# Mutations in an antibody Fv against Aspergillus cutinase

Target, Aspergillus cutinase (residues unprefixed): MGASGGPKMAELVQTALKQCPDTKVVLGGYSQGAMVVHNADKKLESGQVVGAVTFGDPFKAQKPSNIDQFKTFCASGDPVCLDGGNFMAHLSYGSNAKEAAQFLAQAAGF

Starting Fv (heavy chain H:, light chain L:, each numbered sequentially): VH: QVQLVQSGAEVRKPGASVKVSCKASGDTGTIIIISWVRQAPGQGLEWMGGILLVRGTANYAQAFQGRVTITANESTSTAYMELSSLRSEDTAIYYCARMEIEELGFGYWGAGTLVTVSS VL: DIQMTQSPSTLSASIGDRVTITCRASEGIYDLLAWYQQKPGKAPKLLIYKASNLESGAPSRFSGSGSGTDFTLTISSLQPDDFATYYCQQLNPYQFTFGGGTKLEIK

In silico complex, binder last:
Amino acid sequence: MGASGGPKMAELVQTALKQCPDTKVVLGGYSQGAMVVHNADKKLESGQVVGAVTFGDPFKAQKPSNIDQFKTFCASGDPVCLDGGNFMAHLSYGSNAKEAAQFLAQAAGF
Amino acid sequence: QVQLVQSGAEVRKPGASVKVSCKASGDTGTIIIISWVRQAPGQGLEWMGGILLVRGTANYAQAFQGRVTITANESTSTAYMELSSLRSEDTAIYYCARMEIEELGFGYWGAGTLVTVSS
Amino acid sequence: DIQMTQSPSTLSASIGDRVTITCRASEGIYDLLAWYQQKPGKAPKLLIYKASNLESGAPSRFSGSGSGTDFTLTISSLQPDDFATYYCQQLNPYQFTFGGGTKLEIK
């Protein structure tokens, strides 16, 4: 579902906005899910998603062009998003959940 | 249904180089490490190095640093291992193996490429 | 480089036996350890990943345990298909070092 899930994610966002135009949409993705966020961005229009976060993101250097507020978490030593060799770092993102939630809430205007 | 198809057997003289390829078919949208593992006759498995395909970043075992180069072409899903300054003790079967990062174990292996180094 | 010490190097056993193979890492590797089976002339086959997770398609008589530095592969009731060489491999850090192997032979 990695790269192939991006077009479906974008379609779901656009359907939700058609049904509920005032809804604020945010995205999050970990590892393969981070790749889905980047691929969905390619099919989005600016303003459809107000914020996104990614964790362990191999594409973290590629800022989404259609998502205004973007934050990425890359643990020190994680080889997926850095040139590290500590695979345990890639499994460590649970501790970032609170900060990620705060960022997304702010992006949605809370 | 991932399959790893390796290039064919090679014969080389001491001092030469060899490049072995490994094509991973059936993979899309996943975070993959391709590793190269060799096994000399009657010996155990020896990890040589690996490459994270999505980033193109390689890591090497200390014993092979400076002699091995691992590269990849993501558009063709192919990894390459080049070993230089060959010696007779480099005669071995060279496997490629594929791991999805979240599994953290090499679940798919090529059939191996025999490299024979003889004068 | 993390050293992986695997024991025994050779093990003789009979069909139906309970077999235990051990692997020790020179440093802590959490649970990032895999077990492989290899038969002559064939590529290795993954049995266990992350110390205790049975790979899809591997027989349920195989189990793995351990964390940190000490790890065990157990075959609960040895079958004819299980006579092979077994390897452990650590996957943290990025060196992915193998143990020396355990050749499991018919008694």

All structures and binding effects described here are computed, and none has been measured.

## 1. H:I31F

H:I31, in CDR-H1, nestles among target residues S31, Q32, M35, P58 and V80. Phenylalanine is predicted to weaken binding greatly. The mutant cannot be placed on the target with confidence, so its contacts are unknown, but a rigid ring may be too large for this enclosed spot. The starting sequence remains the parent sequence.

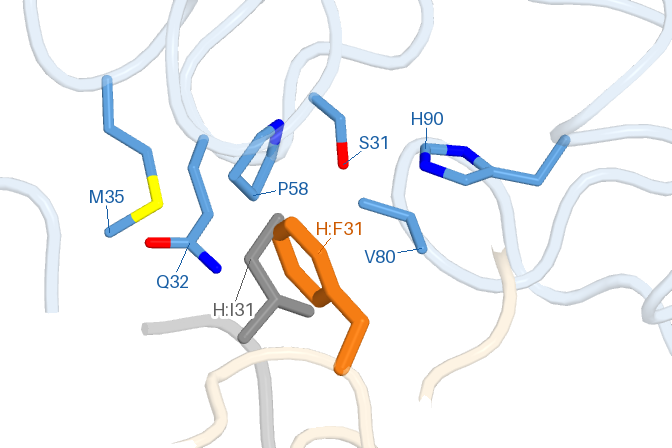
H:I31F near S31, Q32, M35, P58 and V80, with the old side chain gray, the new one orange and target residues blue. Each close-up shows one of several predicted models, with close polar atoms joined by dashes; the text follows the consensus of the predictions, so the two can differ.

## 2. L:P93L

L:P93, in CDR-L3, only grazes G85. With leucine, predicted binding is essentially unchanged. The new residue brushes G85 and N86, and neighboring L:N92 now hydrogen bonds to the F87 backbone through its own main chain. Leucine apparently finds little to bury against this polar loop, and proline stays.

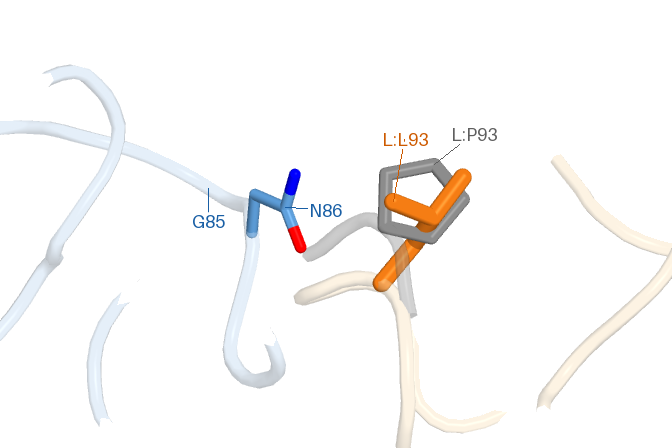
L:P93L beside G85 and N86.

## 3. H:V54S + L:Y30F

H:V54, in CDR-H2, rests on P58 and F59, while L:Y30, in CDR-L1, lies against M88. Predicted binding is much weaker, and no reliable binding mode emerges. Serine would be a poor partner for the nonpolar P58 and F59, though the missing tyrosine hydroxyl could also matter. Neither mutation is kept.

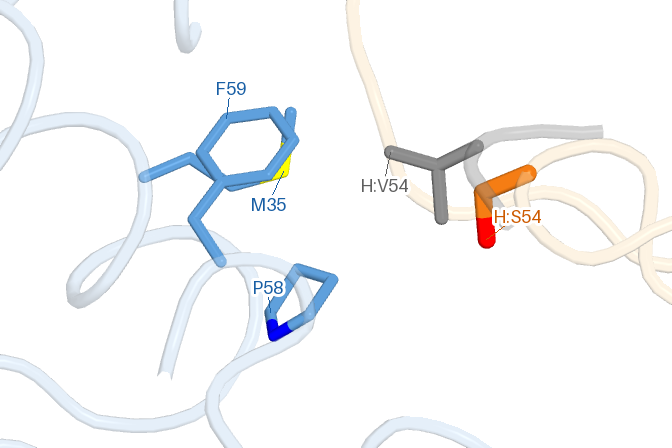
H:V54S near M35, P58 and F59.

## 4. H:L52T + H:I101V

H:L52, in CDR-H2, touches V80, and H:I101, in CDR-H3, meets V80, F87 and H90. The pair leaves predicted binding about where it was.

Valine keeps the isoleucine's partners, whereas threonine leaves V80 and just reaches P79. H:T57 gains packing and a hydrogen bond with D83, and H:E102 settles against S31, but H:R55 loses its hydrogen bond to the C81 backbone. Gains and losses may cancel. The parent sequence stands.

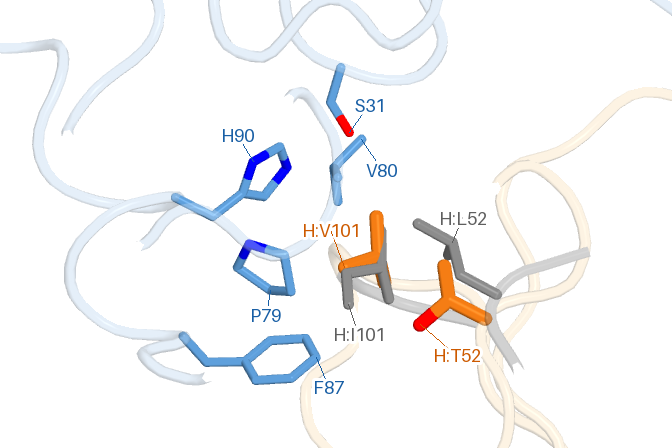
H:L52T + H:I101V with S31, P79, V80, F87 and H90.

## 5. H:I31L + L:N92L

H:I31 occupies the site between S31, Q32, M35, P58 and V80, and L:N92, in CDR-L3, hydrogen bonds to the F87 backbone. These mutations are predicted to destabilize the complex severely, leaving its arrangement uncertain. Leucine branches differently from isoleucine and lacks asparagine's polar amide, so either substitution could be responsible. Both are discarded.

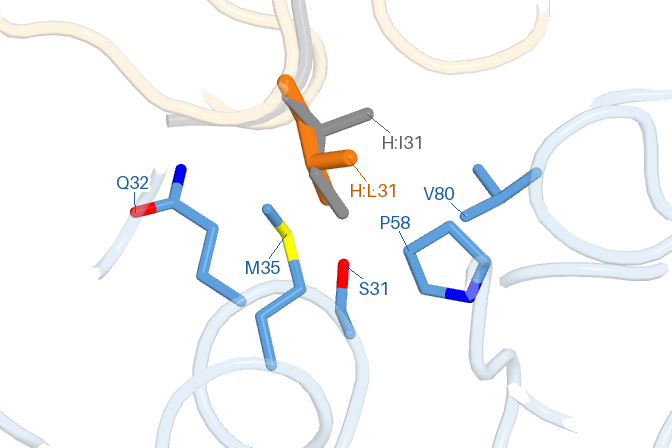
H:I31L among S31, Q32, M35, P58 and V80.

## 6. L:Y30V + L:N92T

L:Y30 covers M88, and L:N92 bonds to the backbone of adjacent F87. Predicted binding is far weaker, with no trustworthy model of the complex. Valine may be too short to reach M88, and branched threonine may disturb how CDR-L3 meets the target loop. The two effects cannot be separated, and the parent sequence is retained.

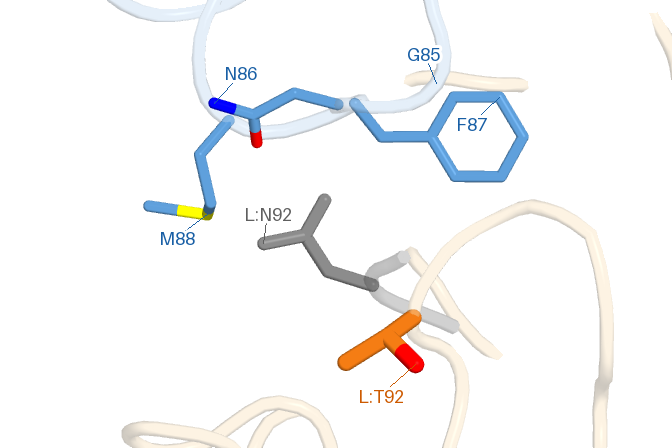
L:N92T alongside G85, N86, F87 and M88.

## 7. H:T30R + L:Y94F

H:T30, in CDR-H1, leans on Q32. L:Y94, in CDR-L3, lies against G85 and F87 and shares a main-chain hydrogen bond with G85. The mutant is predicted to strengthen binding.

Both new residues preserve these contacts, so the tyrosine hydroxyl looks dispensable, and the H:I31 backbone gains a hydrogen bond to Q32. A better-seated CDR-H1 could explain the gain, although neither mutation is tested alone. This mutant becomes the parent sequence.

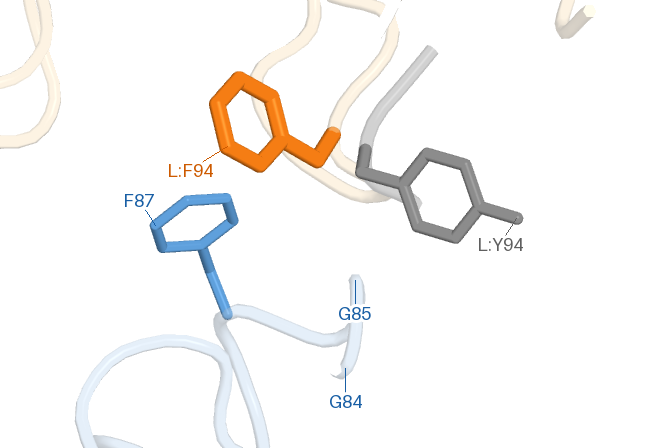
L:Y94F next to G84, G85 and F87.

## 8. H:V54Y

H:V54 sits on the nonpolar pair P58 and F59. Predicted binding is weaker with tyrosine. The ring keeps P58 but loses F59, and H:R55 no longer presses on V80. New hydrogen bonds, from the tyrosine to the V80 backbone and from L:N92 to the M88 backbone, seem not to compensate. Together with the serine mutant, this suggests a need for compact, nonpolar packing. Valine stays.

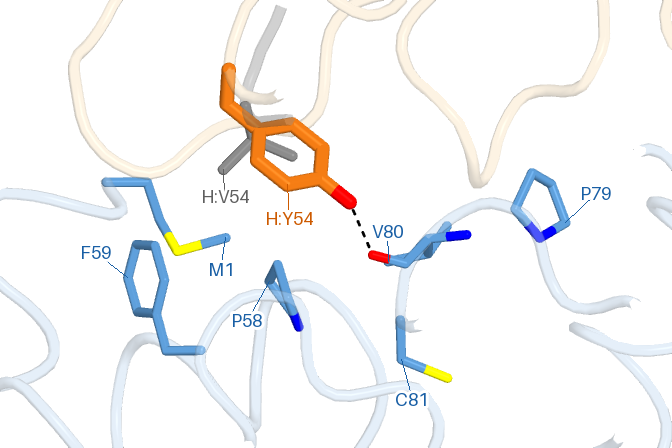
H:V54Y near P58, F59, P79, V80 and C81.

## 9. H:I33M + L:L91Y

H:I33, in CDR-H1, supports the F87 ring, which L:L91, in CDR-L3, only skims. The combination is predicted to destabilize the complex.

Methionine makes no lasting target contact, tyrosine remains marginal, and L:N92 loses its hydrogen bond to F87. New packing appears from H:M99 to F87, H:L52 to P79 and H:E102 to S31, yet the pocket around F87 probably fits less well. Neither mutation is carried forward.

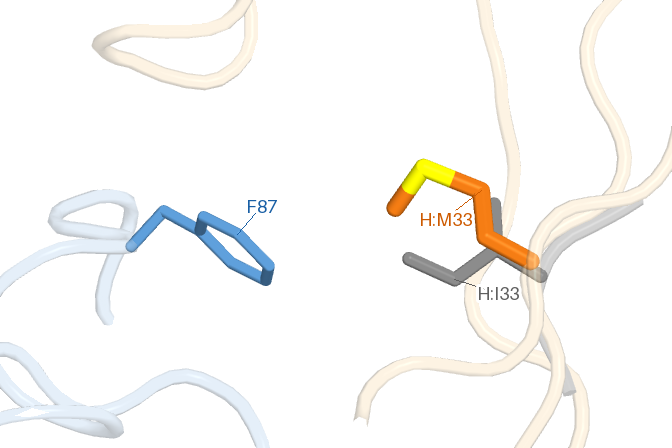
H:I33M with F87.

## 10. H:G29F + L:N92T

H:G29, in CDR-H1, forms a main-chain hydrogen bond with G2 near the target's N-terminus, and L:N92 bonds to the F87 backbone. This mutant is predicted to weaken binding sharply.

Phenylalanine trades the hydrogen bond for packing on G2 and A3, and H:I101 contacts H90. Threonine disengages from the target, while L:F94 loses both its packing and its hydrogen bond with G85. CDR-L3 appears to lose its hold on the loop. Every mutant replacing L:N92 so far has large predicted losses, though each carries a second mutation. The parent sequence is unchanged.

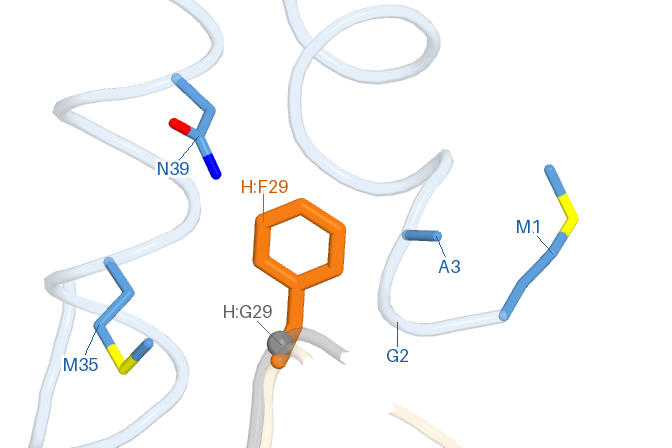
H:G29F near M1, G2, A3, M35 and N39.

## 11. H:R30K + L:F96I

H:R30 lies along Q32, and L:F96, in CDR-L3, touches F87. There is no appreciable change in predicted binding. Lysine still contacts Q32, suggesting that either long, basic side chain can serve. Isoleucine falls away from F87, and L:N92 loses its hydrogen bond there; the contacts do not explain why this costs so little. The mutant is not adopted.

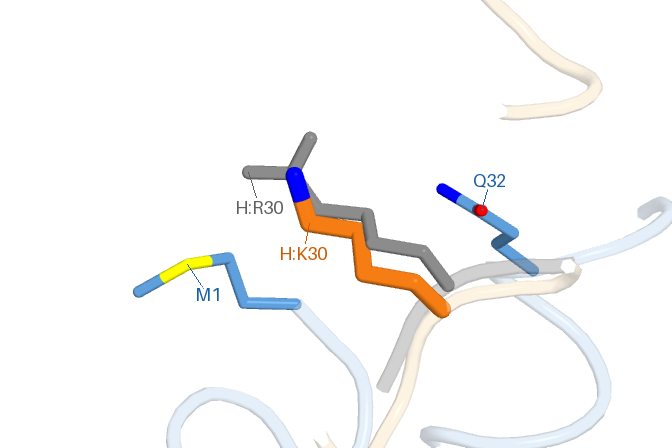
H:R30K beside M1 and Q32.

## 12. L:D31E + L:L91A

L:D31, in CDR-L1, has no persistent contact with the target, and L:L91 lightly touches F87. Predicted binding is stronger.

Neither new residue engages the target any further. Instead, L:L32 gains contact with the target's L91, H:I101 packs against H90, and L:N92 forms a main-chain hydrogen bond with F87. Alanine may give its neighbors room to close in, consistent with the predicted loss when tyrosine occupies this position, but a contribution from glutamate cannot be excluded. Both mutations enter the parent sequence.

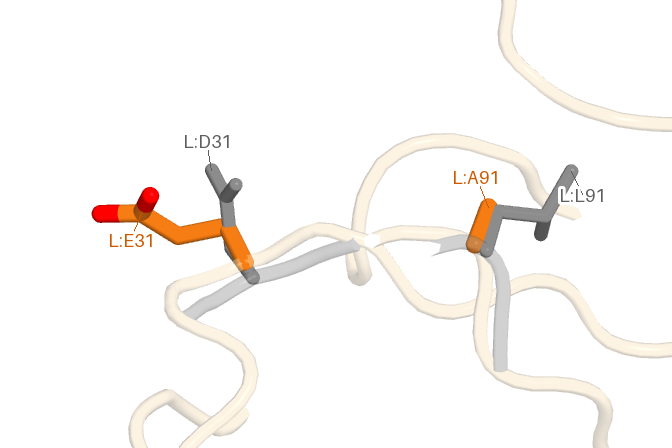
L:D31E + L:L91A, with no target residue close enough to be drawn.

## 13. L:P93R

L:P93 sits at the interface rim, in glancing contact with G85. Arginine is predicted to stabilize the complex. It makes only light contact with G85, N86 and F87, and L:N92 loses a hydrogen bond to the M88 backbone, so the contacts offer no clear explanation.

Leucine made no predicted difference in an earlier background, which hints that removing proline is not enough. A positive charge may suit this polar loop, which carries D83, although no new salt bridge appears. L:R93 joins the parent sequence.

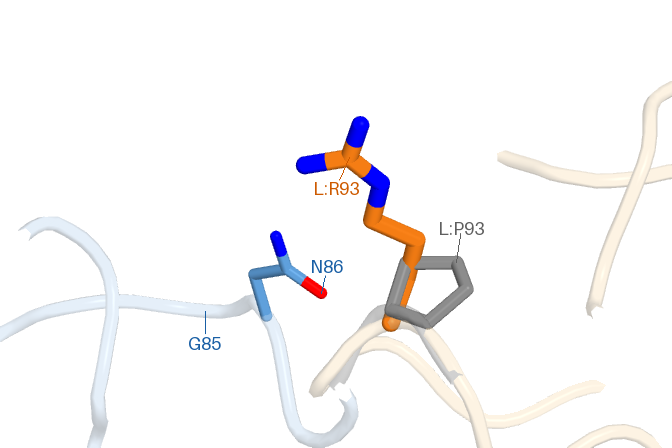
L:P93R beside G85 and N86.

## 14. L:L32Y

L:L32, in CDR-L1, fits against F87, M88 and L91 on a target helix. Predicted binding is much weaker with tyrosine. The ring retains M88 and L91 but loses F87. Across the interface, H:I101 parts from H90 and H:E102 loses a hydrogen bond to Q32, suggesting that the extra bulk shifts the whole Fv. Leucine is kept.

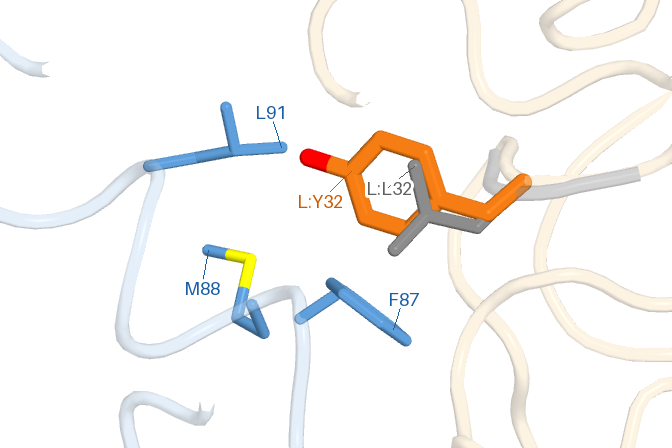
L:L32Y against F87, M88 and L91.

## 15. L:F94M

L:F94 packs against G85 and F87, with a main-chain hydrogen bond to G85. Methionine is predicted to weaken binding. It preserves these interactions, although H:I101 loses contact with H90. A flat ring, whether tyrosine or phenylalanine, probably covers the glycine backbone and F87 better than a flexible chain does. Phenylalanine remains.

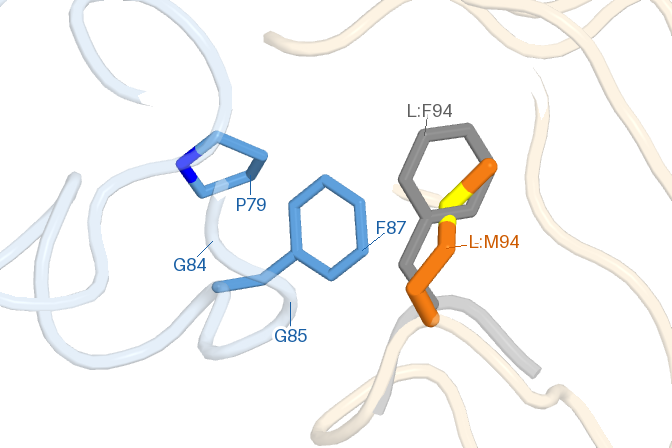
L:F94M near P79, G84, G85 and F87.

## The final design and what the target favors

The best design is mutant 13, which carries H:T30R + L:D31E + L:L91A + L:P93R + L:Y94F. Its predicted binding is much stronger than that of the starting Fv, and its interface is modelled with confidence.

Final sequence: VH: QVQLVQSGAEVRKPGASVKVSCKASGDTGRIIIISWVRQAPGQGLEWMGGILLVRGTANYAQAFQGRVTITANESTSTAYMELSSLRSEDTAIYYCARMEIEELGFGYWGAGTLVTVSS VL: DIQMTQSPSTLSASIGDRVTITCRASEGIYELLAWYQQKPGKAPKLLIYKASNLESGAPSRFSGSGSGTDFTLTISSLQPDDFATYYCQQANRFQFTFGGGTKLEIK

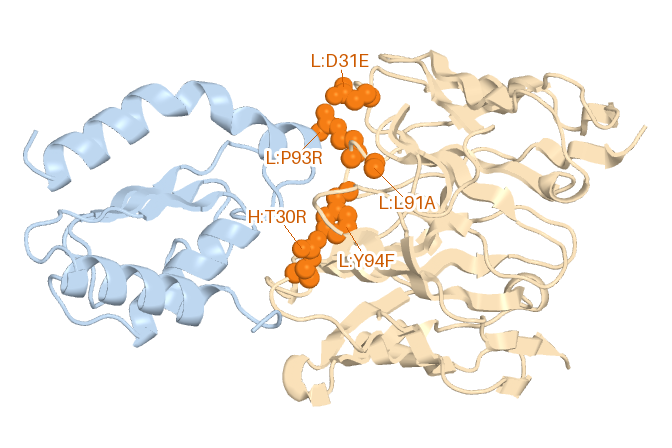
The final complex, with the target pale blue, the binder pale orange and side chains that differ from the start as orange spheres.

The predictions favor a close-fitting hydrophobic pocket around F87, built from H:I33, H:I101, H:L104, L:L32, L:F94 and L:F96. Within it, they prefer leucine at L:32 and an aromatic ring at L:94, while H:101 and L:96 tolerate somewhat smaller nonpolar residues in paired mutants. L:Y30 and L:L32 extend the packing to M88. A second patch calls for compact, branched side chains, with H:I31 between Q32, M35, P58 and V80, and H:V54 on P58 and F59.

Polar anchors surround this core. H:R55 forms a salt bridge with D83 and a hydrogen bond to the C81 backbone, H:E102 and the H:I31 backbone bond to Q32, and the main chains of L:N92 and L:F94 pair with F87 and G85. At the rim, the predictions favor arginine at L:93 and, on evidence from paired mutations only, a long basic residue at H:30, glutamate at L:31 and alanine at L:91.

They argue against aromatic bulk at H:31, H:54 and L:32. Replacing L:N92 or L:Y30 also looks risky, though neither is changed alone. Overall, they favor preserving the aliphatic fit of the core and looking for gains at its edges.